The surface patch considered here poses a mixed chemical problem. Greasy side chains lie close to acidic and basic ones, and the exposed edge of a strand offers backbone groups that need hydrogen-bonding partners. A binder must cover the greasy parts, answer the charges and satisfy the backbone at once. The target is a Fido domain-containing protein from Anoxybacillus vitaminiphilus, and the binder is a nanobody, a single antibody domain that makes contact mainly through three loops, CDR1, CDR2 and CDR3. Every structure and every outcome described here was computed, not measured at the bench.

The target sequence: MLDHLLRFLHPLRDGNCRPFLLFERMEYISKQLKAKIIIDIDVGYSENEGYTIRKFMLDEDEQFENRYKQAALIICKELFQKLPEKIEFYSLLNGTCRVVTIAEQDYKQALQTMSWKNSFFLKQKFLVV

The starting nanobody, the first working design: QVQLVESGGGLVQAGGSLRLSCAASGFTGRIISIRWYRQAPGKEREWVAAIVPPLDSTYYADSVKGRFTISRDNAKNTVYLQMNSLKPEDTAVYYCNVLNLLPTGIIKDYWGQGTQVTVSA

Backbone model:
Amino acid sequence: MLDHLLRFLHPLRDGNCRPFLLFERMEYISKQLKAKIIIDIDVGYSENEGYTIRKFMLDEDEQFENRYKQAALIICKELFQKLPEKIEFYSLLNGTCRVVTIAEQDYKQALQTMSWKNSFFLKQKFLVV
Amino acid sequence: QVQLVESGGGLVQAGGSLRLSCAASGFTGRIISIRWYRQAPGKEREWVAAIVPPLDSTYYADSVKGRFTISRDNAKNTVYLQMNSLKPEDTAVYYCNVLNLLPTGIIKDYWGQGTQVTVSA
Repeated sequence: MLDHLLRFLHPLRDGNCRPFLLFERMEYISKQLKAKIIIDIDVGYSENEGYTIRKFMLDEDEQFENRYKQAALIICKELFQKLPEKIEFYSLLNGTCRVVTIAEQDYKQALQTMSWKNSFFLKQKFLVV
Repeated sequence: QVQLVESGGGLVQAGGSLRLSCAASGFTGRIISIRWYRQAPGKEREWVAAIVPPLDSTYYADSVKGRFTISRDNAKNTVYLQMNSLKPEDTAVYYCNVLNLLPTGIIKDYWGQGTQVTVSA
């Protein structure tokens, strides 16, 4: 577990890559959802004209990955005015990475899903981590 | 105390240029994004441009791409908006906006007082 985490972080440090977010817990009131989002962004790094976010997980969890993606797209669009090119999900137990490429339709779907959840369950707060 | 002060607005003929400045002070924690917004009379405030420290990646609304350039002078804690090829539809009050990640993890945004830009035909 720690061994895999160190391997995943090593290229960012020793490759002279300087991410713009590193293990940030963010609490933000989304203007689109009119609801609070609490989310951890473990790495945010720039590449070309876009950026990537990275989430470390203990083990693979597709349901969490989908929920995380939805919240991350909303908060990232509002904070940075641009969607990430991809989200990288790293499993620390297995040392594996799942890459989710992001398209504009993913953002529209995230807004629809989270707006529905907010209205249906009367939620005004999303704790994603 | 956080302060954002815009300057550089004025009256200019279509096709002309202006450079807006936003002087920033008093922030704690980390600056996530520095943005320019504008608001024309009777319209909602709209996003114009953003610069994201520390790599200073820049982003623009489609309506201003290729005409406006956002930049930052870190030594002076100042953000600029160079506006070229101005059109009457660029007439608005222009606002500087900063997203600040506080040490508590809370993201808070701050707004300047605005500076008027008027573009005559």

Residues are numbered sequentially along each chain. In the starting model, the binder's Arg30 in CDR1 formed a salt bridge with target Glu24 and hydrogen-bonded through its side chain to the backbone of Phe20. Arg35 held the backbone of Glu78 and Leu79. In CDR2, Val52 lay on Phe80, Pro54 on Phe20 and Tyr59 on Lys82. In CDR3, Leu99 covered Leu79, Ile107 sat among Met26, Tyr28 and Leu79, and Asp109 paired with Lys31. Gly105 and Ile107 also joined their backbones to that of Glu27.

The first design carried I32P, in CDR1. It was predicted to engage the target far less tightly than the working design, which stayed as it was. Ile32 had rested on target Phe80; with Pro32 the model found no placement it could trust. Proline is smaller than isoleucine and stiffens the backbone, which may have disturbed the loop.

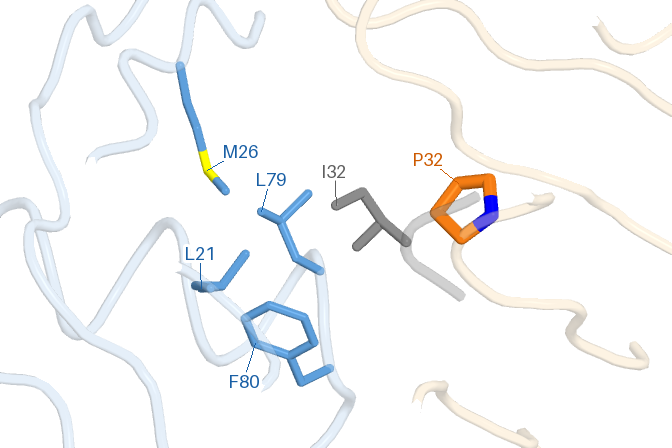
I32P, with the old side chain in gray, the new one in orange and target residues Leu21, Met26, Leu79 and Phe80 in blue, the variant laid onto the earlier pose. In every panel, a dashed line is a polar contact in that particular model; the description keeps to bonds found in a majority of the models.

The next design combined S33W in CDR1, S57G and Y59W in CDR2, and L99F in CDR3. From what the model says, the set likely diminished binding severely, and it was not carried forward. Ser33 and Ser57 had made only marginal contact, with Leu79 and Ser46, while Tyr59 lay on Lys82 and Leu99 on Leu79. No reliable interface remained to examine. Three of the four new side chains were bulkier, so crowding is a plausible cause, but the set cannot say which one mattered.

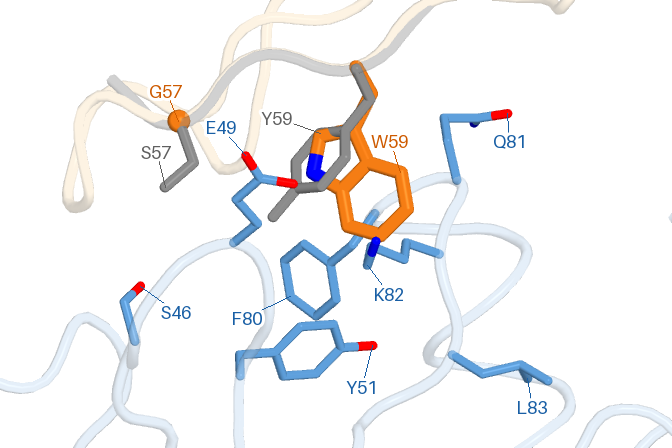
Y59W and S57G, laid onto the earlier pose, near target residues Ser46, Tyr51, Phe80, Gln81 and Lys82.

S33N was then tried alone. Its predicted effect on binding was favorable, and Asn33 entered the working design. Where Ser33 had only grazed Leu79, the asparagine side chain hydrogen-bonded to the backbone of Leu79 and to Gln81. Arg35 gave up its own bond to the Leu79 backbone. The longer, polar amide probably gained more than that exchange cost.

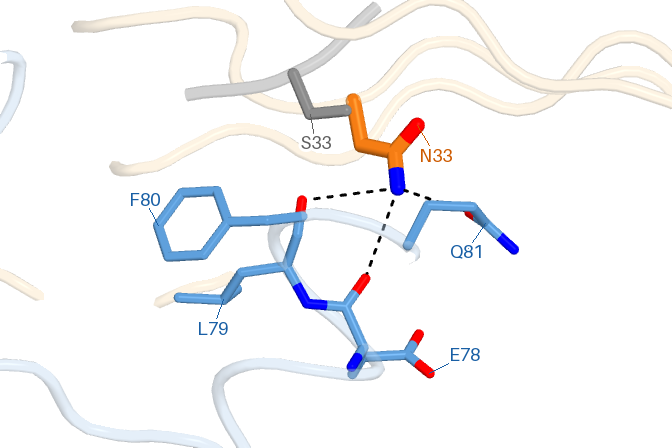
S33N beside target residues Glu78, Leu79, Phe80 and Gln81.

L99K placed a positive charge in CDR3. With it present, the binder's hold on the target was predicted to loosen, so Leu99 was kept. Leu99 had covered Leu79; Lys99 turned to Glu78 instead, resting on it and forming a salt bridge. The new charge pair apparently did not repay the lost greasy contact in this setting.

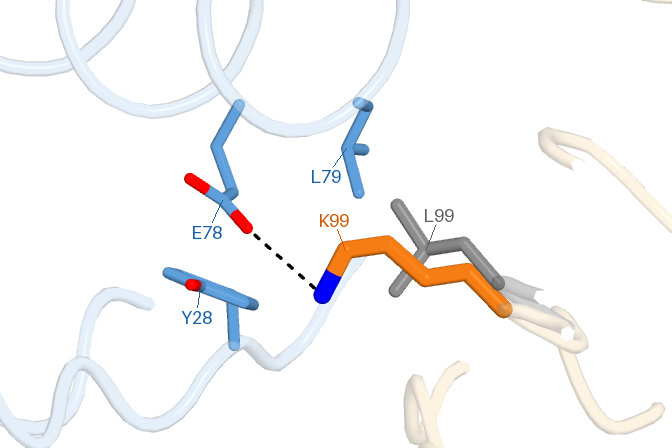
L99K beside target residues Tyr28, Glu78 and Leu79.

Another design joined I32Q in CDR1, L55N and Y59L in CDR2, and I107M in CDR3. The combination likely disfavored complex formation, by a large predicted margin, and the working design stood. Before the change, Ile32 lay on Leu79, Leu55 brushed Arg18 and Ser46, Tyr59 covered Gln81 and Lys82, and Ile107 filled the space by Met26, Tyr28 and Leu79. None of these contacts could be traced with confidence afterward. Two greasy residues had become polar amides, which may have hurt, but the four effects cannot be separated here.

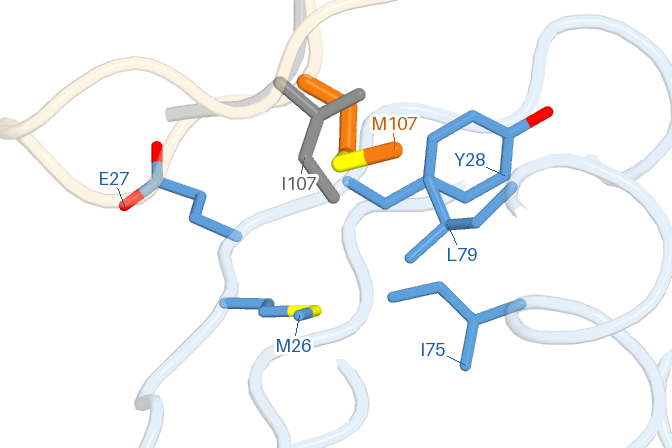
I107M from the four-substitution design, laid onto the earlier pose, near target residues Met26, Glu27, Tyr28 and Leu79.

I107M was also made by itself. Its predicted outcome was a large loss of binding, and Ile107 was retained. This one substitution was therefore enough to undo the modelled interface, whatever its former companions contributed. Ile107 had both a greasy side-chain contact and a backbone bond to Glu27, and no dependable pose preserved either. Methionine is also greasy, so the likelier difficulty is its longer, more flexible shape.

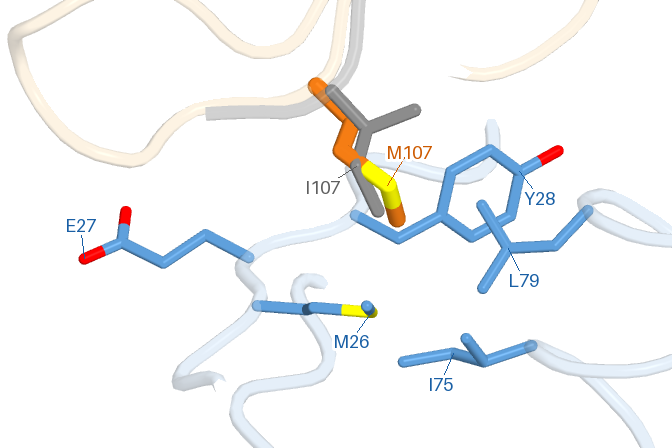
I107M alone, near target residues Met26, Glu27, Tyr28 and Leu79.

I32F exchanged one greasy CDR1 residue for a larger, aromatic one. The binder bearing it was predicted to engage the target about as tightly as the working design, which was left unchanged. Ile32 had touched Leu79; Phe32 spread over Leu21, Leu79 and Phe80. Meanwhile Asn33 lost its bond to the Leu79 backbone, and Arg35 its bond to the Glu78 backbone. The broader greasy contact and the lost polar ones seem to have roughly cancelled.

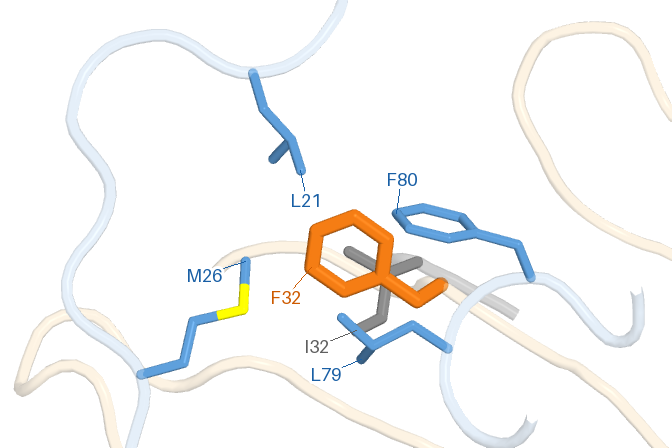
I32F beside target residues Leu21, Met26, Leu79 and Phe80.

The following design carried N33S, which restored the original serine, together with V52S in CDR2 and L99K and L101H in CDR3. From what the model says, the set likely enhanced binding, and all four substitutions entered the working design. Ser33 gave up both of asparagine's hydrogen bonds, and Ser52, like Val52, made only slight contact. Lys99 now touched Leu79 as well as Glu78, keeping its salt bridge to the latter. His101 stayed on Met26, added Glu24, and hydrogen-bonded to the backbone of Arg25. In CDR2, the backbone of Pro54 bonded to Arg18, and Leu55 reached Phe20 and Tyr51. The new polar contacts in CDR3 may account for the gain, though no single substitution can be credited.

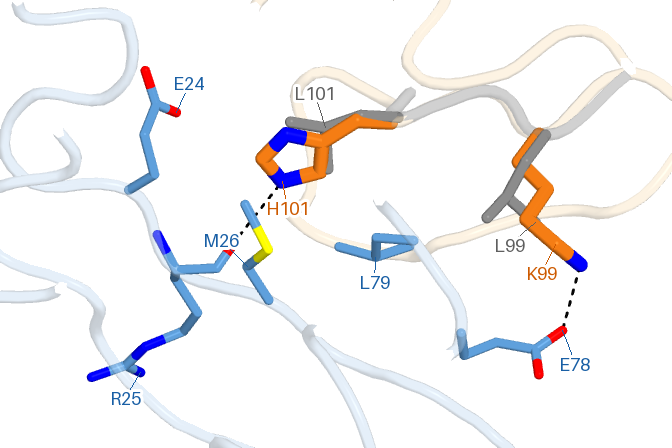
L101H and L99K beside target residues Glu24, Arg25, Met26, Glu78 and Leu79.

R30G stripped the side chain from a CDR1 arginine. Its predicted effect was unfavorable, and Arg30 stayed. The arginine had hydrogen-bonded to the backbone of Phe20; Gly30 kept no steady contact. Ile32 also left Leu79, and Pro54 and Leu55 lost contacts with Arg18 and Phe20 respectively. New bonds from Ser33 to the Leu79 backbone and from Ser52 to the Phe80 backbone did not make up the difference. Glycine has no side chain with which to replace the arginine's bond, a likely part of the loss.

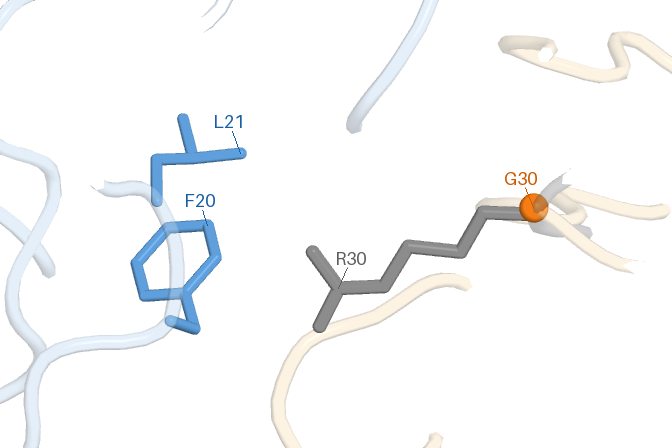
R30G beside target residues Phe20 and Leu21.

A further design brought together A50M, S52I and Y59N in CDR2 with G105N in CDR3. With these in place, the binder's hold was predicted to stay about the same, and none was adopted. Met50 settled on Gln81 and Ile52 on Phe80, where their predecessors had barely reached. Asn59 lost Tyr59's contacts with Gln81 and Lys82. Asn105 kept the backbone bond to Glu27 and added contact with Arg25. Arg35 gained a bond to the Leu79 backbone, but Trp47 left Gln81 and Lys99 left Leu79. Gains and losses appear to have balanced.

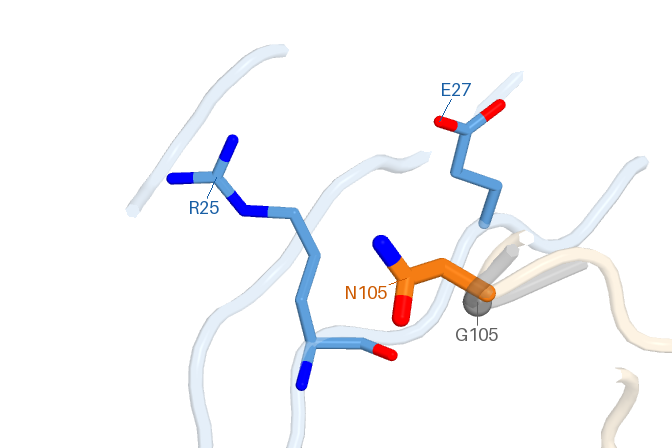
G105N beside target residues Arg25 and Glu27.

D56N in CDR2 was next combined with K99L, I106P and I107V in CDR3. The set likely disfavored complex formation, and the working design was kept. Asn56, like Asp56, only skimmed Arg18. Leu99 lay on Tyr28 and Leu79 but lost the salt bridge to Glu78, and Pro106 retained little of Ile106's contact with Glu27. Val107 kept its backbone bond to Glu27 and its contact with Tyr28, but not Leu79. Asp109 gained a bond to Tyr28 and a salt bridge with Lys31, while Arg35 lost Gln81 and came near the like-charged Lys31. Leucine cannot supply lysine's polar contacts, which may have contributed, but the four changes remain entangled.

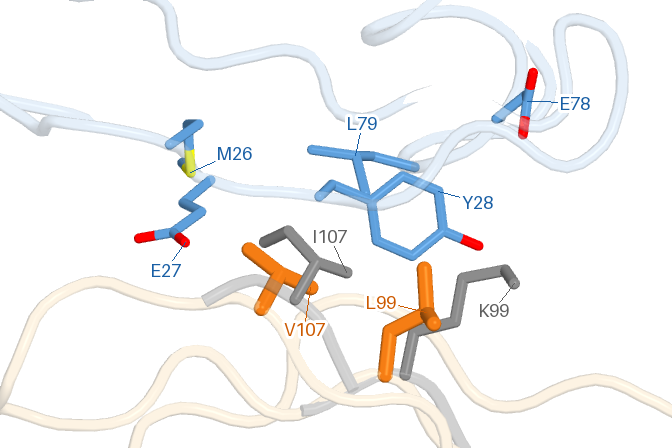
I107V and K99L beside target residues Met26, Glu27, Tyr28, Glu78 and Leu79.

P54Y put an aromatic ring in CDR2. Its predicted outcome was no real change in binding, so Pro54 remained. Proline had lain on Phe20 while its backbone bonded to Arg18. Tyr54 lost that bond but covered Phe20, Leu21 and Phe80, and Arg30 formed a salt bridge with Glu24. Against this, Arg35 released Gln81 and Lys99 released Leu79. The larger greasy surface probably offset the polar losses.

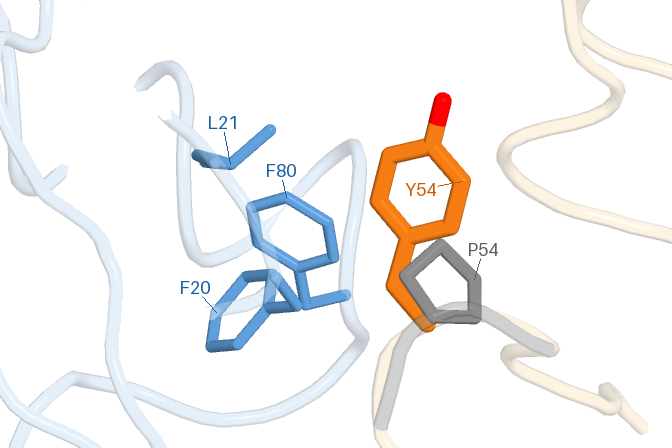
P54Y beside target residues Phe20, Leu21 and Phe80.

K99R exchanged one positively charged CDR3 residue for another. The binder bearing it was predicted to engage the target less tightly than the working design, and Lys99 stayed. Locally, little seemed wrong: Arg99 kept the salt bridge to Glu78 and the contact with Leu79, and added a bond to the Glu78 backbone. Arg35, however, lost its bonds to that same backbone and to Gln81. The bulkier arginine may have displaced its neighbor, so equal charge did not make the two residues interchangeable.

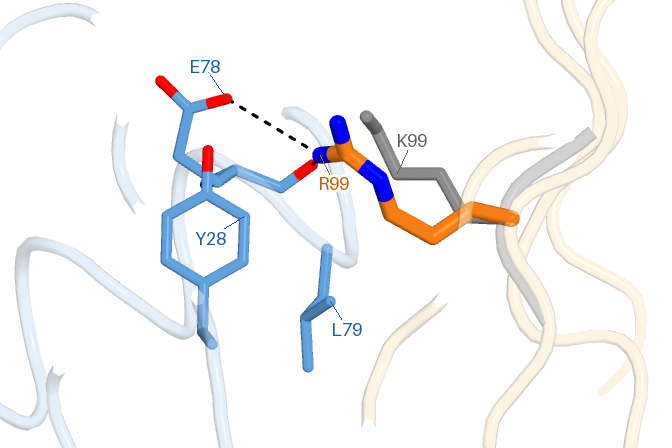
K99R beside target residues Tyr28, Glu78 and Leu79.

I107V, seen earlier only in company, was tested alone. From what the model says, it likely enhanced binding, and Val107 joined the working design. Valine kept isoleucine's backbone bond to Glu27 and its contacts with Tyr28 and Leu79. Around it, Lys99 left Glu78 and hydrogen-bonded to Tyr28, while Asp109 both bonded to Tyr28 and rested on it. The slightly smaller side chain may have given these neighbors room to settle.

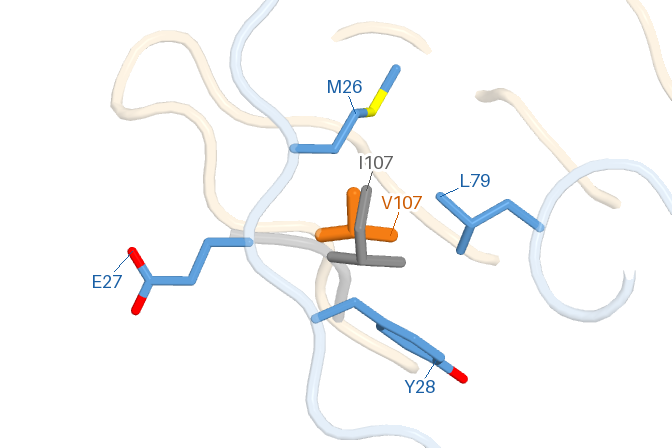
I107V beside target residues Met26, Glu27, Tyr28 and Leu79.

P54T, L55I and Y59D in CDR2 were then joined with D109I in CDR3. The predicted effect was strongly unfavorable, and nothing was carried forward. Thr54 kept Phe20 but lost the backbone bond to Arg18. Ile55 held its predecessor's contacts and added Lys82, whereas Asp59 only grazed Gln81. Ile109 lost the salt bridge to Lys31 and the bond to Tyr28, and Lys99 lost its own bond to Tyr28. Arg30 traded the Phe20 backbone for a salt bridge with Glu24, and Ser52 bonded to the Phe80 backbone. An uncharged isoleucine cannot pair with Lys31, a probable but unisolated cause.

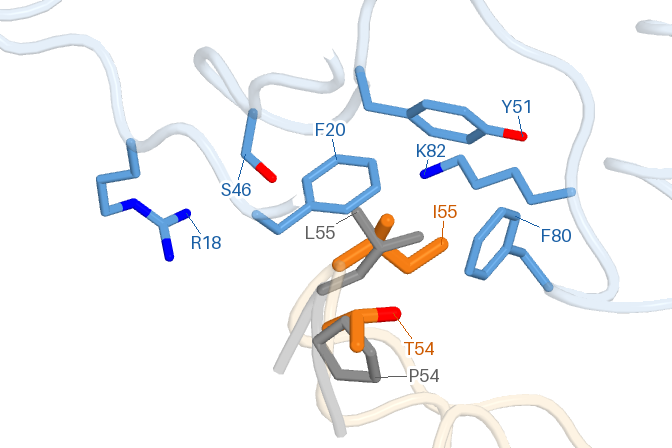
L55I and P54T beside target residues Arg18, Phe20, Ser46, Tyr51, Phe80 and Lys82.

Y59D was made on its own. With it present, the binder's hold was predicted to stay about the same, and Tyr59 was retained. Asp59 still lay against Gln81 and Lys82, as the tyrosine had. The position evidently tolerated the loss of an aromatic ring, and this substitution alone does not explain the failure of the preceding set.

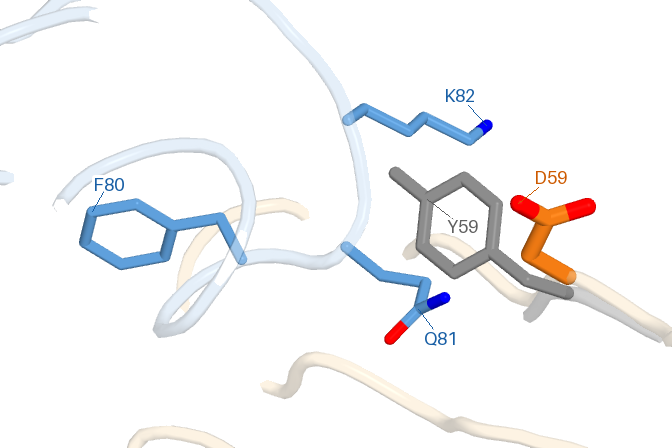
Y59D beside target residues Phe80, Gln81 and Lys82.

R30G was repeated in the background that now held Val107. It likely disfavored complex formation, this time by a large predicted margin, and Arg30 was kept. The arginine's bond to the Phe20 backbone had no successor, since the model gave no dependable pose. As before, glycine offered no side chain to replace it. The contacts do not show why the loss was greater here.

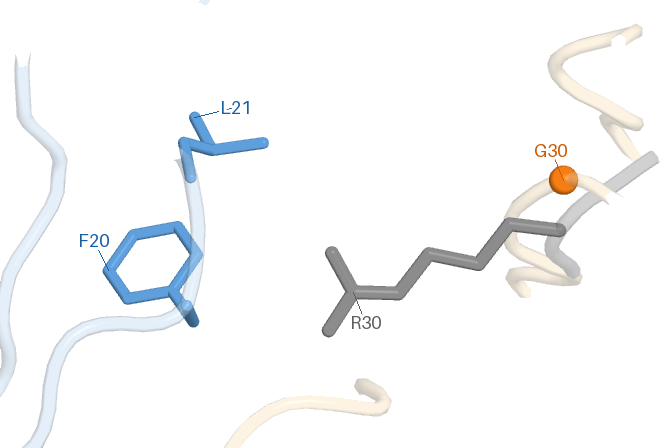
R30G, laid onto the earlier pose, near target residues Phe20 and Leu21.

The overall best was thus the design that gained I107V. It differed from the starting nanobody by V52S, L99K, L101H and I107V, with the original serine back at position 33, and its predicted improvement over the start was large.

The best design's sequence: QVQLVESGGGLVQAGGSLRLSCAASGFTGRIISIRWYRQAPGKEREWVAAISPPLDSTYYADSVKGRFTISRDNAKNTVYLQMNSLKPEDTAVYYCNVKNHLPTGIVKDYWGQGTQVTVSA

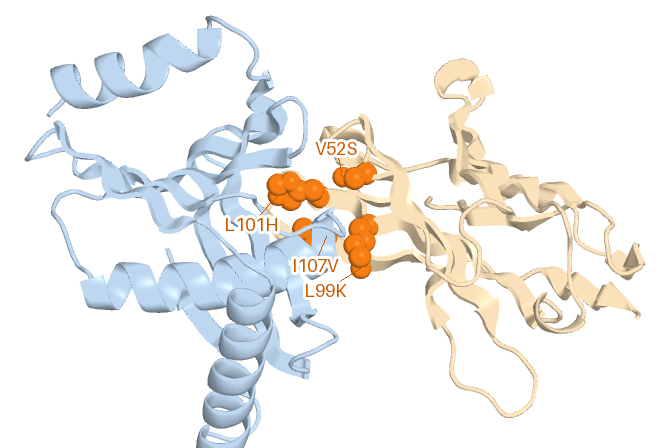
The whole complex, target in pale blue and binder in pale orange, with the side chains that differ from the start shown as orange spheres.

What the predictions favor for this target is a binder that combines greasy cover with well-placed polar groups. Position 30 called for arginine, whose side chain reached the Phe20 backbone; glycine lost ground in both backgrounds. Position 32 favored a greasy residue, isoleucine or phenylalanine, over proline, and glutamine appeared only in a failed set. Arg35, never substituted, repeatedly held the Glu78 backbone and often Gln81, so changes that disturb it deserve caution.

Position 107 needed a compact, branched, greasy residue beside Tyr28 and Leu79, with its backbone joined to Glu27. Valine was preferred to isoleucine, and methionine was to be avoided. At position 99 the surroundings decided: lysine replacing leucine alone was unfavorable early on, yet lysine belonged to the later gain, and arginine was a poorer substitute. His101 met Glu24, Met26 and the Arg25 backbone, but its benefit was never isolated. Asp109 suited Lys31 and Tyr28, and replacing it with a greasy residue looks risky, though that was tried only in a group.

Other positions were more forgiving. Proline and tyrosine served about equally at 54, as did tyrosine and aspartate at 59. Asparagine at 33 helped in the early background, but serine sufficed in the best design. The broader lesson is to protect the anchors at 30, 32 and 107, and to judge each new polar contact by what its neighbors give up for it.